The target is NrdH-redoxin from Ideonella, possibly a single domain of the protein: MPVSGRGGRVDPASLPVTLRPVVSRYPVTLYTASGCGPCDQGRSLLLQRGIPFVEKSVNTDEDAQALAQLSGDRNLPVLSIGSQQLKGFQSKDWHGYLDAAGYPQSSTLGPGYRNPAPSPLAIPKPAPAPAQPRQPEAAAPRPAPSDPNAPKIRF

The starting design is an 81-residue minibinder: MSKLYKLFSKEEQKRFDRKMKKSPKWRKYVEKKLKEVESGELPLDDLPANLAKGPDQGRTNNKDYKVAKKAVERIKRRKKQ

Modelled complex:
């Protein structure tokens, strides 16, 4: 089997016990694109503070459409903390929402901790168990309505 | 223009000067962000991302980001002297 945490989810067993409730209640997702300087800054902030997070890459048109549906535009980076979305890199805001969610001020992660590998936003991740349903008639995992006129993400 | 902006190189200033000359909105925005850094309201390291978004808070302009980042990194190195 591939290493735990590959694509998609933070494994709670890999976390210090004090972080597990916080991560469960306020999961952190970072949305990024290649060649996006503020995205790289956002990633560095999370890594230096020791925040467990999932990274979703937004590089294709399909990714950009999915981002627009969840955040309202195609601007990057986006940081989700539980149900809150922070658009654009603003270190004071990012730290403030992480503080409010209960994340520690500095890393409590061991030196061997690794976040899951980034995965594309638009492509549903295959589950190791049953495949995620792709149901055109019912609950689609991603809403499909997209604005074909919306511009692609360029940063 | 602020003391912080004078620490940008002439090449770096030229890029933002062009935007500010064309748009009073851009001029007010850049001046506001520079003052926020000088007052401590905005960390110096956040300035490149802020300038890259511009006054309309639109898509990040990666060239503006890189130009401002280069200036900020140089300023940080000189402050260690």

The site on the target consists largely of loops. G35 and C36 lead into a helix carrying G37, P38 and Q41, a polar loop runs from D73 to L76, and a stretch from K87 to K92 passes from strand through loop into helix. All structures and outcomes here are computed, and statements about binding describe the quality of a predicted interface that no experiment has tested.

At the start, the binder's fourth helix sets A49 against target P38 and F89, while its D45, D46 and N50 hydrogen-bond to target Q41, S91 and Q90, respectively. The preceding loop meets target K92, and the following loop reaches target N75 and L76. In the fifth helix, binder Y65 rests on target G37 and P38. Every swap is made in the binder, on the best design so far, called the parent sequence.

The first design combines Y65W and K66E, and predicted binding is improved. Tryptophan gives up the tyrosine's hydrogen bond to the backbone of target G37, but still covers G37 and P38, and it now packs against Q41 as well as bonding to it. The broader ring plausibly suits this patch, where glycine leaves the backbone exposed. Elsewhere, binder K53 settles against target N75. Position 66 has no lasting contact before or after, although its contribution cannot be separated. Both swaps enter the parent sequence.

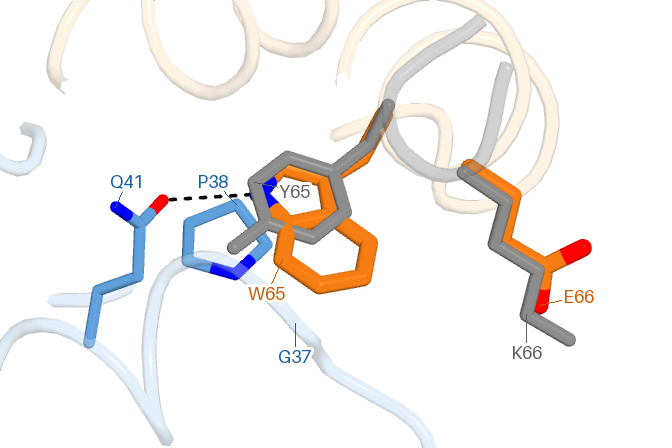
Y65W and K66E beside target G37, P38 and Q41, with old side chains in gray, new ones in orange and target residues in blue. Throughout, dashed lines are the polar contacts of just the one model drawn; a bond that most other predictions lack is treated as absent in the text.

With E41L, Q57T and T60W, predicted binding is much weaker. In the parent sequence, binder E41 bonds to target K92 through its backbone, and binder Q57 only grazes target D73 to N75. Binder T60 is more engaged, touching target P38 and hydrogen-bonding to N75 and the backbone of L76. The variant cannot be placed reliably, so its contacts are unknown, but tryptophan lacks threonine's hydroxyl and may be too large here.

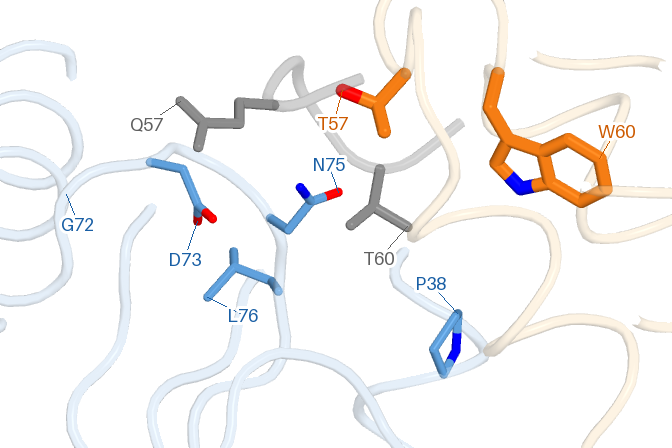
T60W and Q57T laid onto the parent's pose, near target P38, G72, D73, N75 and L76.

G58L, R59Q and T60W together have a strongly negative predicted effect. These loop positions had supplied a backbone bond from G58 to target N75, packing from R59 against target R74, and the T60 contacts. No dependable binding arrangement emerges. T60W recurs from the preceding design, which makes it a suspect, but replacing a flexible glycine could also distort the loop.

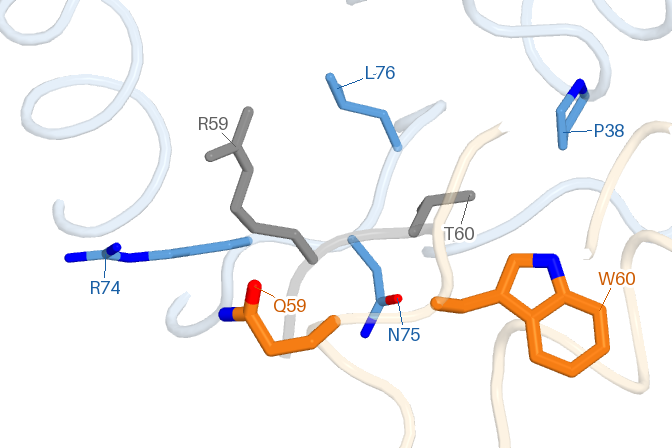
T60W and R59Q laid onto the parent's pose, with target P38, R74, N75 and L76.

The design carrying G58Y and W65Q is expected to be a far weaker binder. Its position on the target is uncertain. Glutamine can form hydrogen bonds, but cannot reproduce the flat surface that W65 lays over target G37, P38 and Q41. Tyrosine, meanwhile, adds bulk where the binder's backbone approaches target N75. Either swap could account for the loss.

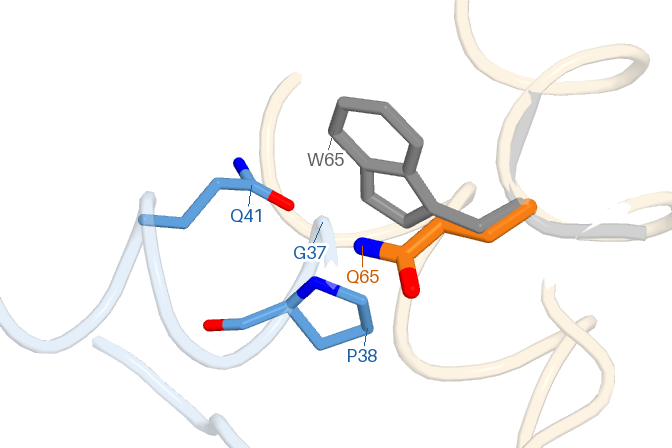
W65Q superimposed on the parent's pose, beside target G37, P38 and Q41.

L47F, A49F and N50Y place aromatic rings in the fourth helix, and predicted binding is greatly reduced. L47 has no persistent target contact, whereas A49 sits against target P38 and F89 and N50 bonds to target Q90. A space that fits alanine's methyl group may not admit a phenyl ring, and tyrosine puts its polar group much farther out than asparagine does. Without a trustworthy model of the new complex, crowding remains an inference.

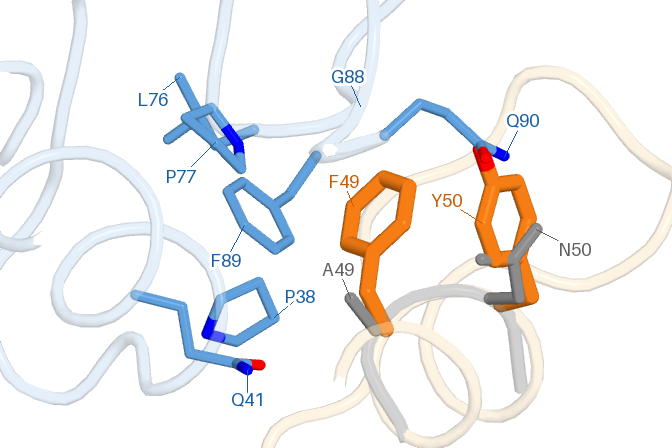
A49F and N50Y laid onto the parent's pose, among target residues including P38, F89 and Q90.

Pairing G40Q with T60V is expected to reduce affinity sharply. Valine is close to threonine in size but has a methyl in place of the hydroxyl, so it cannot make the side-chain bonds to target N75 and L76. This suggests that polarity matters at position 60. However, the variant has no reliable placement, and it also replaces the glycine whose backbone bonds to target K92.

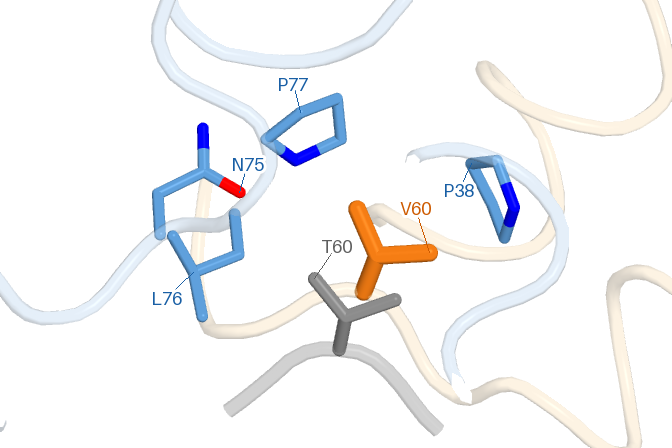
T60V with target P38, N75, L76 and P77.

For E41P, D46E and R59I, the predicted effect is strongly negative. Proline restricts the backbone and removes its amide hydrogen at a position that bonds to target K92. Glutamate lengthens an acid fitted against target F89 and S91, and isoleucine replaces the arginine lying along target R74. The modelled complex is too uncertain to show which change matters, and the parent sequence still carries only Y65W and K66E.

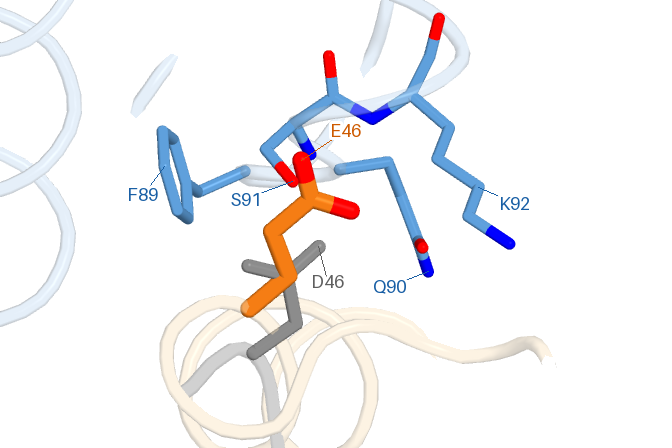
D46E superimposed on the parent's pose, with target F89, Q90, S91 and K92.

The next design introduces P43E, K53M and G54N, and predicted binding is stronger. All lie in binder loops. E43 keeps the proline's packing against target K92 and adds a salt bridge to it. Where K53 touched only target N75, M53 also reaches K87 and G88, perhaps because an uncharged chain sits more comfortably beside a lysine. N54 makes a backbone hydrogen bond to target N75, where glycine had no steady contact.

The interface also adjusts elsewhere. Binder L42 and D46 now touch target Q90, and binder N50 bonds to the backbone of target F89, while binder E41 loses its bond to K92 and T60 leaves target P38. The gain belongs to the swaps as a group, and all three are carried forward.

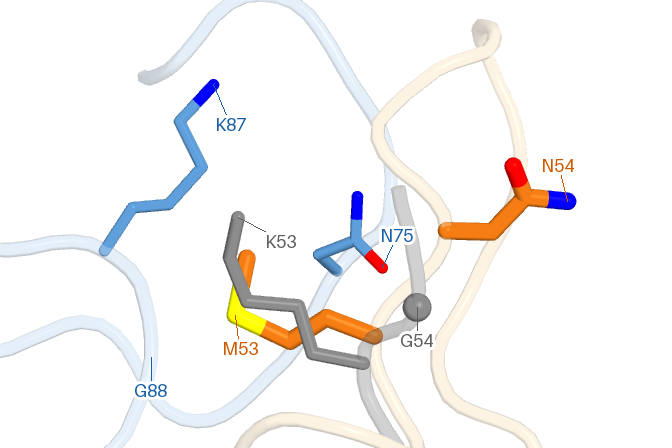
K53M and G54N beside target N75, K87 and G88.

On this new parent sequence, L42R and W65Q make predicted binding much weaker. Arginine brings a charge to where leucine rested on target Q90, and glutamine removes the ring covering target G37, P38 and Q41. No convincing pose results. Both designs containing W65Q fare badly, which is consistent with a need for the ring, though neither tests that swap alone.

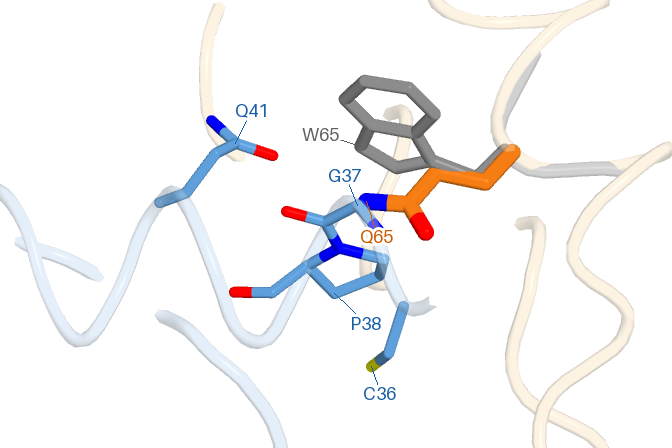
W65Q laid onto the parent's pose, with target C36, G37, P38 and Q41.

A design with E43D, A49F and N54D is expected to be a much weaker binder. The shorter acid at 43 may reach target K92 less easily, phenylalanine may again crowd target P38 and F89, and aspartate at 54 introduces a charge near target N75. These remain possibilities, since the variant's contacts cannot be established.

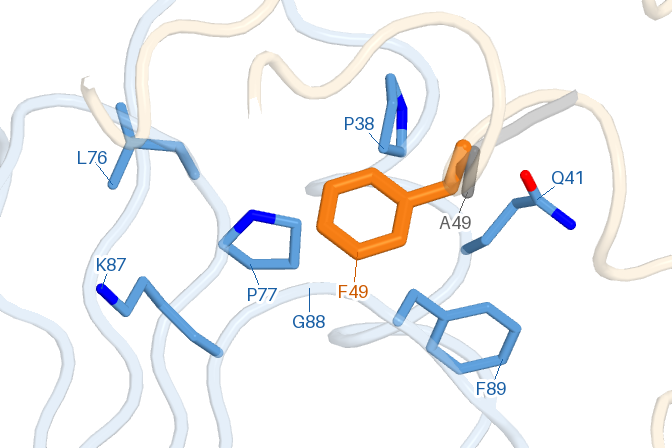
A49F superimposed on the parent's pose, among target residues including P38, L76 and F89.

Predicted binding is greatly reduced by K33R, E43S and G58A. Position 33, in the third helix, only brushes target Q90 with either side chain. Serine at 43 loses both the packing and the salt bridge with target K92, and merely skims S91. Binder G58 had formed a backbone-to-backbone bond with target R74, which alanine does not keep, and nearby T60 loses its backbone bond to target N75. Even a methyl group may disturb this loop, although the loss at K92 could matter as much.

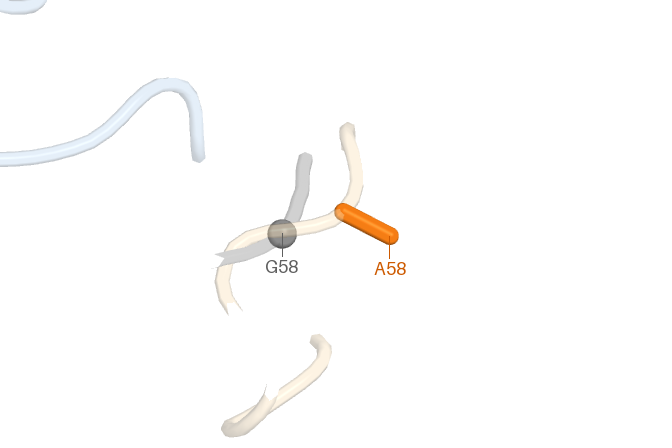
G58A, with no target residue near enough to be drawn.

N50Q and R59T leave predicted binding essentially unchanged. The longer amide at 50 retains the bond to the backbone of target F89 but drops the one to Q90. Threonine at 59 makes only glancing contact with target R74 and N75, while binder T60 trades packing on target L76 for another bond to N75. The lost contacts seem either dispensable or compensated, and the parent sequence is kept.

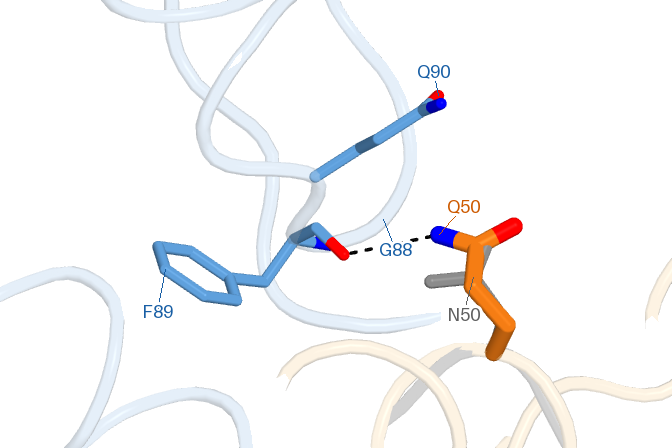
N50Q beside target G88, F89 and Q90.

The combination of L42V and D46E is expected to reduce affinity. E46 preserves the aspartate's contacts with target F89, Q90 and S91, but the shorter V42 no longer reaches Q90. The surrounding loop also lets go of target K92, losing the backbone bond from G40 and the packing and salt bridge from E43. Leucine may help hold this loop in place, or the longer acid may displace it.

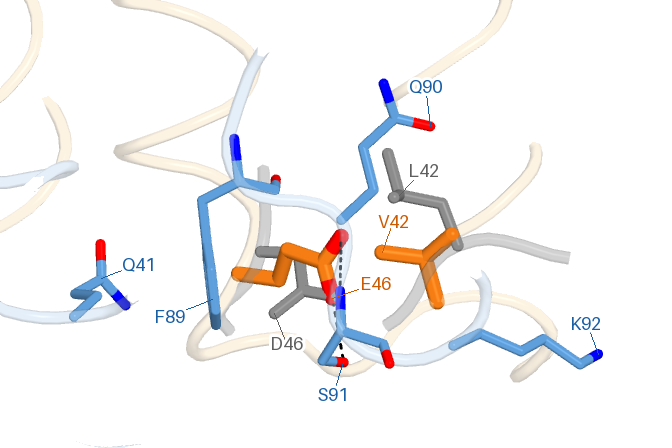
D46E and L42V with target Q41, F89, Q90, S91 and K92.

With G40A and N62Q, predicted binding is about the same. Alanine maintains the backbone bond to target K92, so that contact does not require glycine. In the fifth helix, Q62 still touches target C36 and bonds to the backbone of G37, but lacks the asparagine's bond to G35. Both positions appear to tolerate a modest increase in size, and neither swap is adopted.

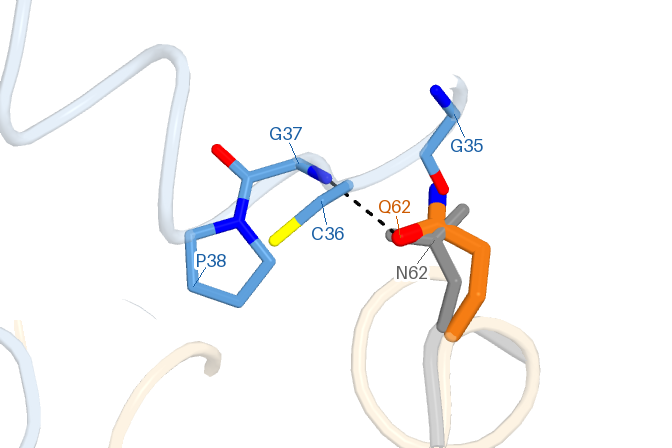
N62Q beside target G35, C36, G37 and P38.

N54G and R59I have a strongly negative predicted effect. Restoring glycine removes the backbone bond from position 54 to target N75, and I59 scarcely meets target R74 and N75. Binder M53 also withdraws from target K87 and G88, and binder N50 loses its bond to target F89. Although N54 contacts the target through its backbone, it may steady the whole segment by being less flexible than glycine.

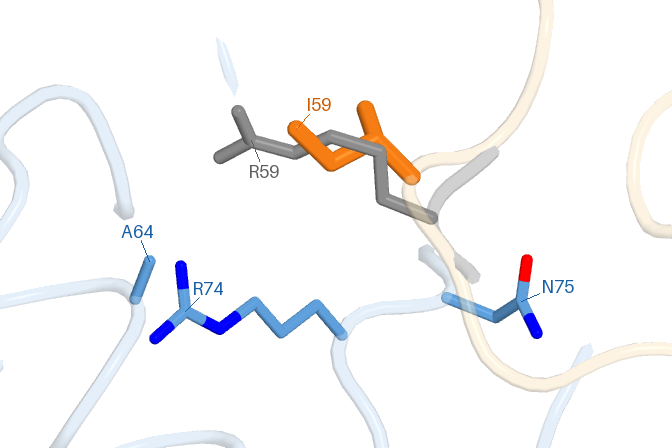
R59I with target A64, R74 and N75.

When R59I is paired with D45E, the predicted effect is roughly neutral. E45, in the fourth helix, keeps the bond to target Q41, as is reasonable for a contact made by the backbone. Isoleucine here packs against target R74 as arginine did, and binder T60 again exchanges packing on target L76 for a bond to N75. Tolerance of R59I in this setting points to N54G as the likelier cause of the preceding loss. The parent sequence stays as it is.

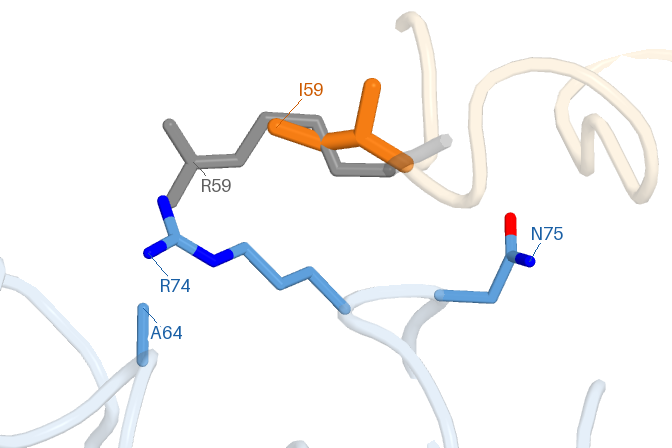
R59I in the design that also carries D45E, with target A64, R74 and N75.

The best design overall carries P43E, K53M, G54N, Y65W and K66E. Its interface is modelled with confidence, and its predicted binding is much stronger than that of the starting design. Its sequence is: MSKLYKLFSKEEQKRFDRKMKKSPKWRKYVEKKLKEVESGELELDDLPANLAMNPDQGRTNNKDWEVAKKAVERIKRRKKQ

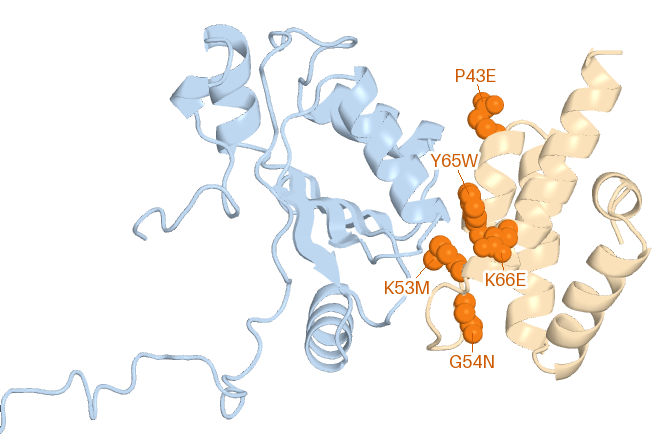
The whole final complex, with the target in pale blue, the binder in pale orange and side chains that differ from the start as orange spheres.

Against this target, the predictions favor a broad aromatic side chain at binder position 65 to cover target G37, P38 and Q41, and a small one at 49 against target P38 and F89. Along target F89 to K92, they favor leucine at 42, glutamate at 43 for the salt bridge, aspartate at 46 and an amide at 50. In the binder loop facing target R74 to L76, the preferred set is methionine at 53, which also reaches target K87 and G88, asparagine at 54, glycine at 58 and the small, hydroxyl-bearing threonine at 60. Binder positions 40, 45, 59 and 62 accept some variation.

Because the swaps come in groups, each preference is an inference. With that limit, the predictions argue against bulky residues at 49, 58 or 60, glycine at 54, losing the ring at 65, and changes that loosen the binder's hold on target K92.